Designing a nanobody against a Rhodobacterales pilus assembly protein

The target is a pilus assembly protein N-terminal domain-containing protein from Rhodobacterales.

Target sequence, possibly a single domain: MRYIAHIGLSLCLSLPVGADQVQDNLMIPIIESEGSLVQLEHAASTVFVADPNIASLQVVSNKTVFVLAHMVGKTTLYALDENDDIILQKEIVVHKSLQHLQQQLREQSGS

Starting nanobody, numbered sequentially like the target: QVQLQESGGGLVQAGGSLRLSCAASGTTLSTNTNGWYRQAPGKEREFVAAILGRKAIVYADSVKGRFTISRDNAKNTVYLQMNSLKPEDTAVYYCAVIIKDPVTLEYYEYWGQGTQVTVSS

Predicted structure:
């Protein structure tokens, strides 16, 4: 079919469910100075980010948008179809990486 | 060359109203994204309201119910009606247009010079 995830789904009866679904449905977390590809379920004619200081867009296709994070903060990504109906509205959350912060703290405190 | 000119700012008492205008030249507003942003002293610029394409309208939570964005396509002008103004609404208000290049499909943003709104308590 579309994808055959031979994950052995029949092998695990008690896997936790829904964690990745919840994150994908509510927000897009991005590390500062990094990017994320956002897949759309429907073709978009227009994409918009409310605060361009926090994140910017590059359109890869009518169903794929690359979001580049600039500054720590929150903003909103909108996508519209050809009828100008909103087909996606998700929060973009830009944050610092935990590993990068931990390394900075070690470098500042250690010698 | 795209140019945006805001007008309609000024000093108003709390609870009052102002209507901002943004007249555009060098582009047509009717199918682009048109927005209002504001920047208070010492703060980062923040989103206020936008018309996305032909009809979708979005507002920041802090202004929903008090501000109304609209567009007159014949005059190539976007408006922000601001009612029930609060001292927290004091800022320089900027008009923006976001235009999709029809060939490259890239988005470009253009900004006005801003108009001051001051709400006295």
């Amino acid at each position: 079919m579309r994808y055959i995830a031979h994950i052995g789904l029949s092998l695990c009866l008690s896997l936790p469910v829904g964690a990745d679904q919840v994150q994908d449905n509510l927000m897009i977390p991005i590390i500062e100075s990094e990017g994320s590809l956002v897949q759309l379920e429907h073709a978009a004619s227009t994409v918009f980010v409310a605060d361009p200081n926090i994140a910017s867009l590059q359109v890869v296709s009518n169903k794929t948008v690359f979001v580049l994070a600039h500054m720590v903060g929150k903003t909103t990504l909108y996508a519209l179809d050809e009828n100008d109906d909103i087909i996606l509205q998700k929060e973009i959350v830009v944050h610092k990486s935990l590993q990068h912060l931990q390394q900075q703290l070690r470098e500042q405190s250690g010698s | 060359q795209v140019q945006l000119q805001e007008s309609g700012g000024g000093l108003v008492q709390a609870g009052g109203s102002l209507r901002l205008s943004c007249a555009a030249s060098g582009t047509t507003l009717s199918t682009n994204t048109n927005g209002w942003y504001r920047q208070a002293p010492g703060k980062e610029r923040e989103f206020v309201a936008a018309i996305l394409g032909r009809k979708a309208i979005v507002y920041a939570d802090s202004v929903k119910g008090r501000f109304t964005i609209s567009r007159d396509n014949a005059k190539n002008t976007v408006y922000l009606q601001m009612n029930s103004l609060k001292p927290e609404d004091t800022a320089v208000y900027y008009c923006a247009v976001i235009i999709k290049d029809p060939v490259t499909l890239e988005y470009y943003e253009y900004w006005g010079q801003g108009t001051q709104v001051t709400v006295s308590s």

All structures here are predictions, and every effect on binding is computed from them, not measured.

What does p.Leu52Trp + p.Val58Met do in CDR2 of the starting nanobody, our template, which has no reliable placement on the target? The mutant ranks worse. It cannot be placed reliably either, so contacts offer no explanation.

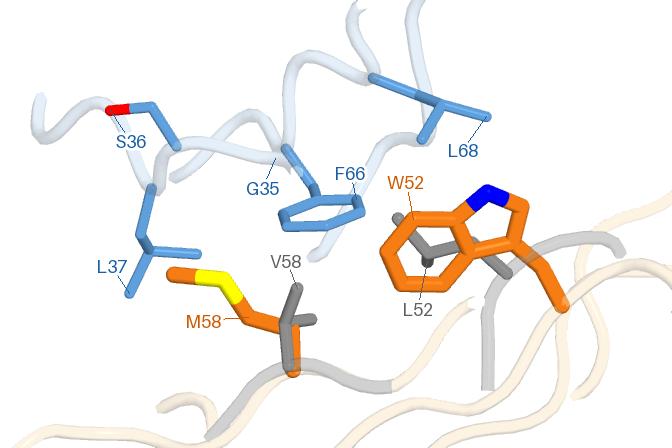
Changes p.Leu52Trp + p.Val58Met (old side chains gray, new orange) with target Gly35, Ser36, Leu37, Phe66 and Leu68 (blue), the old binder overlaid on the new pose. Only one of the repeated predictions is pictured each time, with dashes for its possible hydrogen bonds; the text counts only contacts that most of the models share.

How about p.Gly53Arg + p.Ile98Trp, in CDR2 and CDR3, where neither old residue has a dependable contact? This is a poorer predicted binder, and its position remains too uncertain to say why.

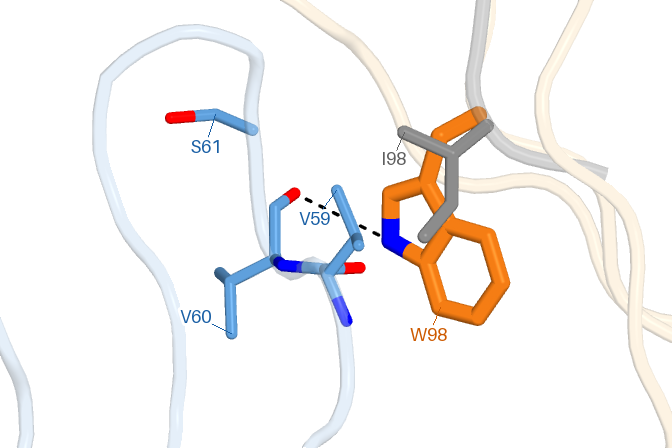
Change p.Ile98Trp with target Val59, Val60 and Ser61, the old binder overlaid on the new pose.

With contacts still undefined, what follows from p.Ala50Arg + p.Leu105Gln in the same two loops? The mutant ranks worse, again without a trustworthy placement, and the starting design remains the template.

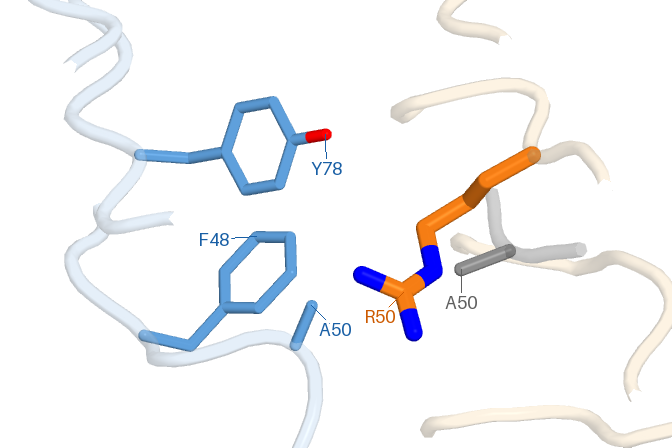
Binder change p.Ala50Arg with target Phe48, Ala50 and Tyr78.

What of p.Ile98Phe + p.Glu106Met, at two CDR3 positions with no established partners? The mutant ranks better and becomes the template. A credible complex appears, with Phe98 against target Phe48 and Met106 against target Gln58. Pairing two aromatic rings may help seat the nanobody, though either change could be responsible.

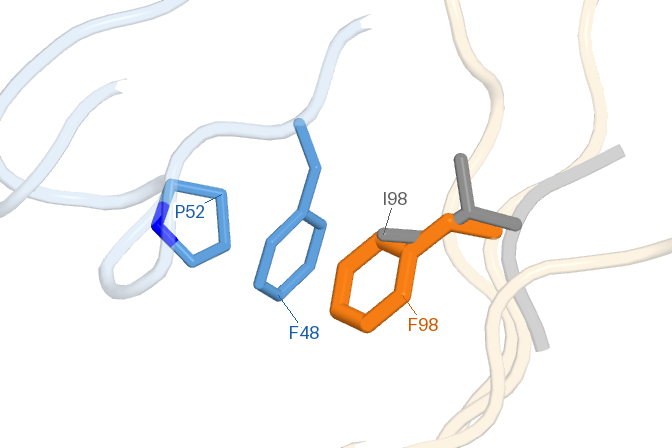
Change p.Ile98Phe with target Phe48 and Pro52.

In CDR3, Leu105 rests on target Val59 and shares a backbone hydrogen bond with it, while Glu109 touches target Pro52. What happens with p.Leu105Gly + p.Glu109Asp? The result is a far better predicted binder, and both changes carry forward. Gly105 gives up the packing but keeps the bond, and Asp109 still meets the proline. Glycine's flexibility may ease the loop's fit against the target strand, although the shorter acid could also contribute.

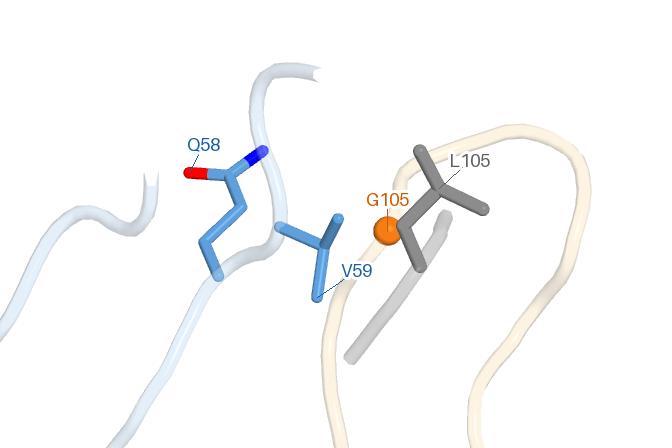
Change p.Leu105Gly with target Gln58 and Val59.

Ala56 in CDR2 touches target Leu80, and binder Phe98 now lies against target Phe48 and Pro52. Where does p.Ala56Thr + p.Phe98Ile land? It ranks worse than the template. Thr56 adds contact with target Ile86 and a hydrogen bond to the backbone of target Asp84, and framework Tyr37 reaches target Pro52. Ile98, however, only grazes target Phe48, so losing the ring probably outweighs those gains.

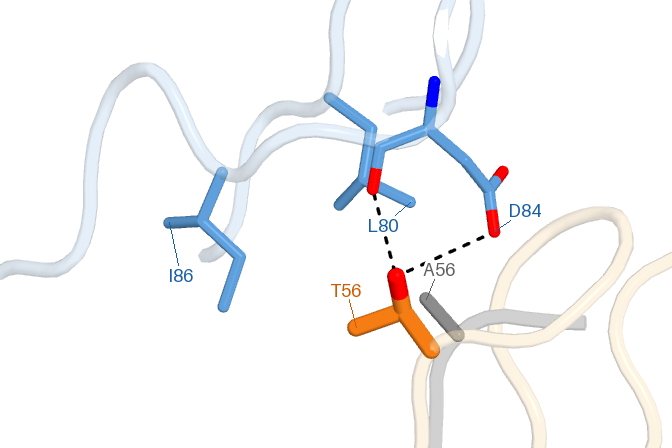
Change p.Ala56Thr with target Leu80, Asp84 and Ile86.

Arg54 in CDR2 bonds through its backbone to target Asp84, while binder Phe98 covers target Phe48 and Pro52. What would you expect of p.Arg54Tyr + p.Phe98Tyr? It is a much poorer predicted binder. Both tyrosines retain the old contacts, which leaves the drop unexplained.

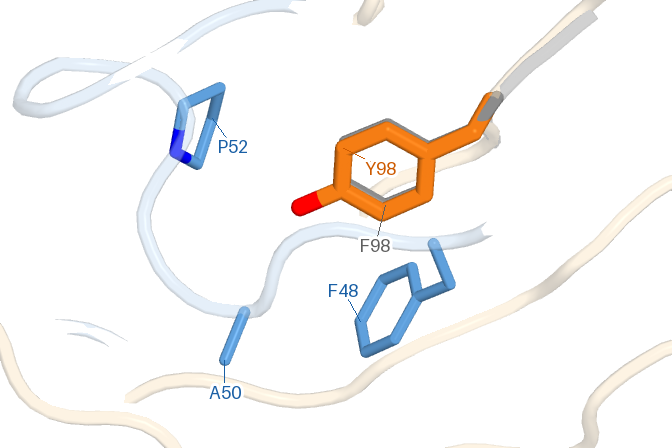
Change p.Phe98Tyr with target Phe48, Ala50 and Pro52.

Thr33 in CDR1 meets target Phe48, and Val58 in CDR2 meets target Tyr78. How does p.Thr33Ile + p.Val58Ala fare? It ranks far worse. Both contacts survive, Ile33 adds target Thr46, and binder Lys55 gains a salt bridge to target Asp85. But binder Phe47 leaves target Phe48, binder Lys100 leaves target Val59, and binder Tyr107 loses its backbone bond to target Leu57. These scattered losses seem to matter more than the additions.

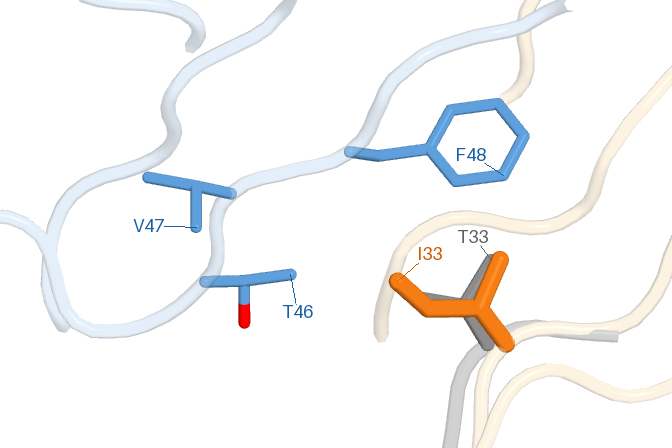
Change p.Thr33Ile with target Thr46, Val47 and Phe48.

Binder Gly53 just brushes target Thr46 and Asp84, and binder Met106 leans on target Gln58. What comes of p.Gly53Arg + p.Met106Asn? The mutant is a far poorer predicted binder, with no dependable placement. Arginine may crowd CDR2, or asparagine may be too short to replace methionine's packing.

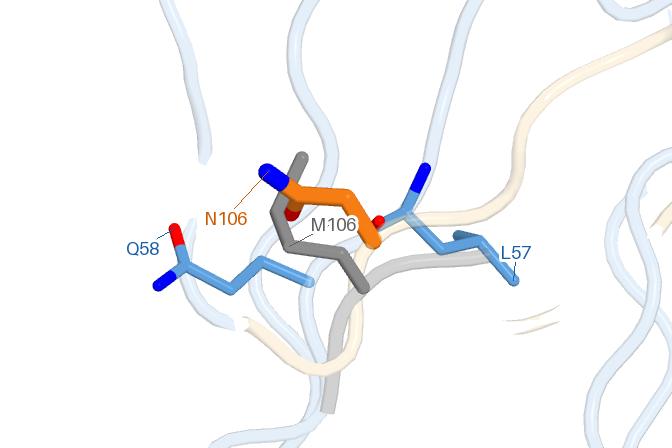
Change p.Met106Asn with target Leu57 and Gln58.

Binder Gly105 pairs backbones with target Val59. Nearby in CDR3, Tyr107 pairs likewise with target Leu57, lies against target Val47, Leu57 and Val59, and hydrogen-bonds to the backbone of that Val47. What does p.Gly105Gln + p.Tyr107Thr bring? It ranks far worse. Both backbone pairings persist and Gln105 touches target Gln58, but the tyrosine's other contacts vanish, the nanobody shifts, and its Arg54 lets go of target Asp84. Threonine is probably too small to cover this hydrophobic patch.

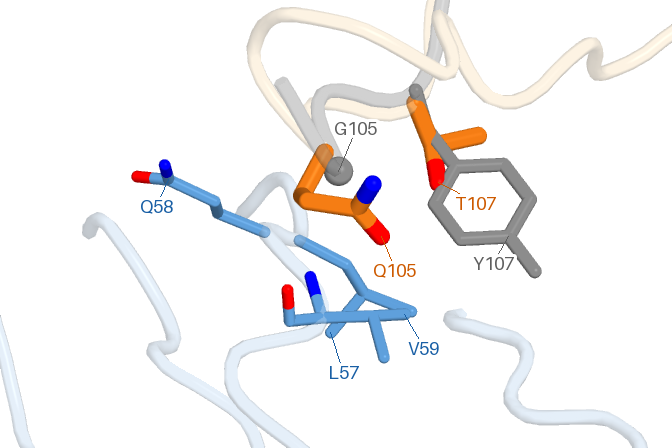
Changes p.Gly105Gln + p.Tyr107Thr with target Leu57, Gln58 and Val59, the old binder overlaid on the new pose.

The binder's Ala50 sits against target Phe48, and its CDR3 Lys100 against target Val59. How does p.Ala50Arg + p.Lys100Trp compare with the template? It ranks much worse, and the modelled complex becomes unreliable. Both mutants carrying Arg50 have fared poorly, suggesting that a long, charged side chain fits badly there, though neither tests it alone.

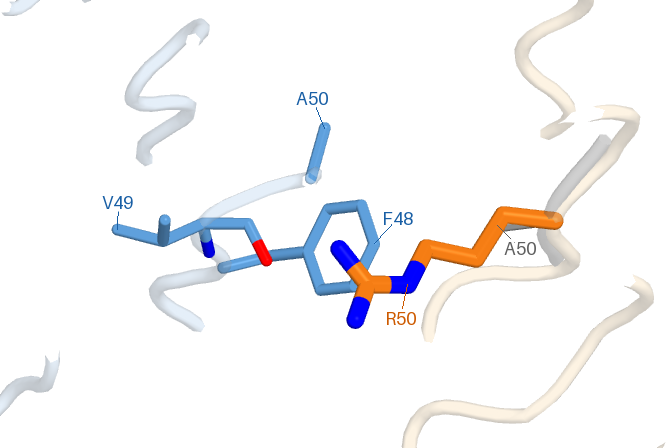
Binder change p.Ala50Arg with target Phe48, Val49 and Ala50, the mutant overlaid on the template's pose.

Target Gln58 hydrogen-bonds to the backbone of CDR3 Thr104 and supports binder Met106. What is the effect of p.Thr104Trp + p.Met106Asn? A far poorer predicted binder results. Trp104 keeps the bond, but Asn106 hardly reaches the glutamine, and binder Tyr107 loses its bond to target Leu57 and its packing on target Val59. Binder Arg54 gains a hydrogen bond to the backbone of target Asn83, and binder Lys55 a salt bridge to target Asp85, apparently too little to offset a loosened CDR3.

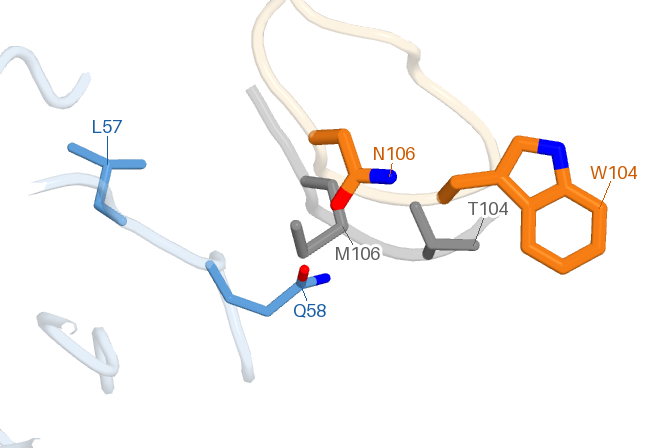
Changes p.Thr104Trp + p.Met106Asn with target Leu57 and Gln58.

Back in CDR2, Ala56 touches target Leu80 and Val58 touches target Tyr78. What about p.Ala56Val + p.Val58Ile? This is a better predicted binder, and it becomes the template. Keeping the old contacts, Val56 extends to target Asp84 and Ile86, and Ile58 to target Phe48. Slightly larger aliphatic side chains plausibly fill out this mostly hydrophobic surface, though their contributions cannot be separated.

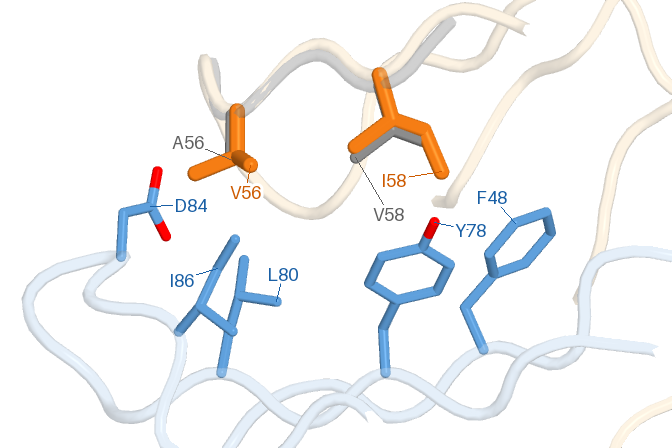
Changes p.Ala56Val + p.Val58Ile with target Phe48, Tyr78, Leu80, Asp84 and Ile86.

Binder Leu52 nestles among target Phe48, Tyr78 and Leu80, while binder Tyr107 covers target Val47, Leu57 and Val59 and maintains its backbone pairing. Where does p.Leu52Lys + p.Tyr107His rank? Far worse, and the nanobody can no longer be placed with confidence. A charge in one hydrophobic patch and a smaller, more polar ring in the other are both likely liabilities.

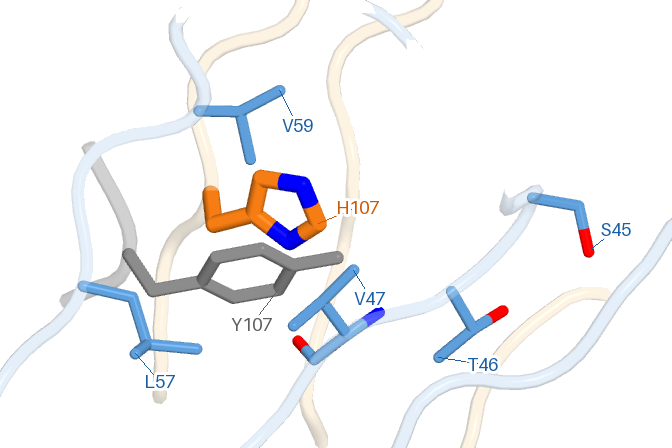
Change p.Tyr107His with target Ser45, Thr46, Val47, Leu57 and Val59.

With binder Phe98 on target Phe48 and Pro52, and binder Gly105 bonded to target Val59, what does p.Phe98Tyr + p.Gly105Asn do? It gives a much poorer predicted binder. Those contacts remain and Asn105 adds packing on the valine, but binder Tyr107 stops packing against target Leu57. The extra hydroxyl, present in both poorly ranked Tyr98 mutants, may be hard to accommodate, or the loop may need glycine's freedom.

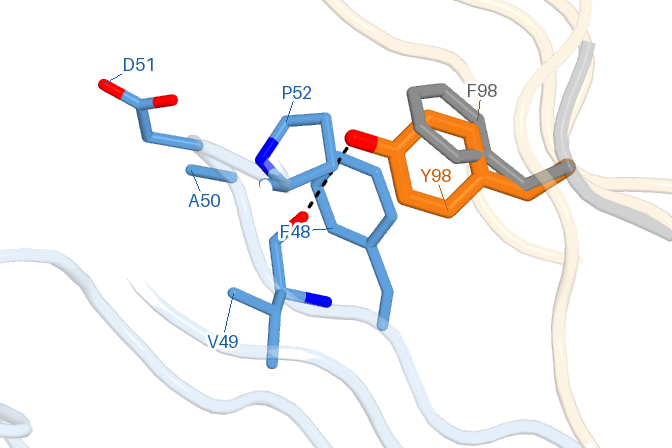
Change p.Phe98Tyr with target Phe48, Val49, Ala50, Asp51 and Pro52.

Binder Arg54 and Gly105 use their backbones to bond with target Asp84 and Val59, respectively. How does p.Arg54Gly + p.Gly105Phe turn out? It ranks far worse. Both bonds remain and Phe105 adds packing on the valine, so the contacts do not account for the fall. Altered loop flexibility or the lost positive charge might.

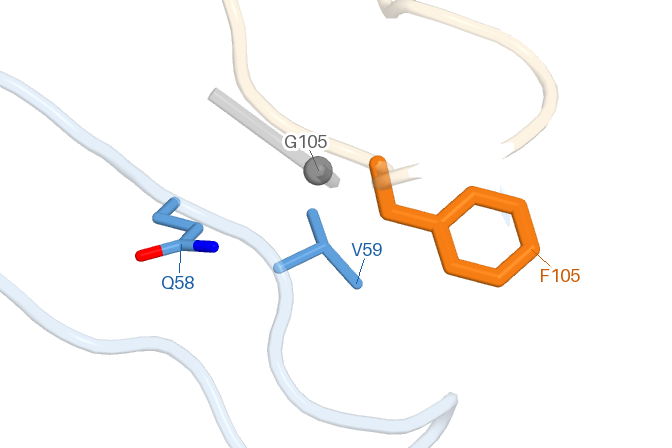
Change p.Gly105Phe with target Gln58 and Val59.

The best design carries p.Ala56Val + p.Val58Ile + p.Ile98Phe + p.Leu105Gly + p.Glu106Met + p.Glu109Asp. It ranks far better than the start and has a confidently predicted interface.

Its sequence: QVQLQESGGGLVQAGGSLRLSCAASGTTLSTNTNGWYRQAPGKEREFVAAILGRKVIIYADSVKGRFTISRDNAKNTVYLQMNSLKPEDTAVYYCAVFIKDPVTGMYYDYWGQGTQVTVSS

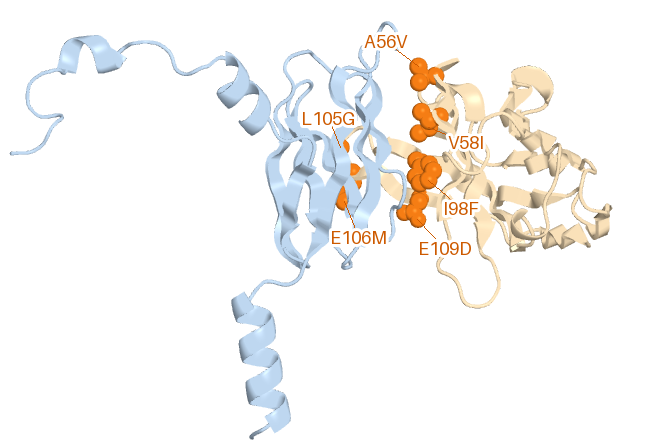
The final complex, with the target pale blue, the binder pale orange and side chains that differ from the start as orange spheres.

What, then, does this target want? The predictions favor a largely hydrophobic enclosure for target Phe48, built from binder Thr33, Phe47, Ala50, Leu52, Ile58 and Phe98. They prefer phenylalanine at binder position 98, a small residue at 50, and medium aliphatic side chains at 52, 56 and 58 to cover target Tyr78, Leu80 and Ile86. Alongside, binder Tyr37 bonds to the backbone of target Ala50, binder Asp109 and Trp111 meet target Pro52, and the CDR2 backbone bonds to target Asp84.

They also favor CDR3 pairing with the target strand from Leu57 to Val59, using flexible glycine at binder position 105, long, uncharged methionine at 106 and tyrosine's broad ring at 107. Because changes came in pairs, each preference is an inference. On that footing, the predictions argue against charges at binder positions 50 and 52, tyrosine at 98, a side chain at 105, smaller polar residues at 106 and 107, and trading central packing for polar contacts at the rim.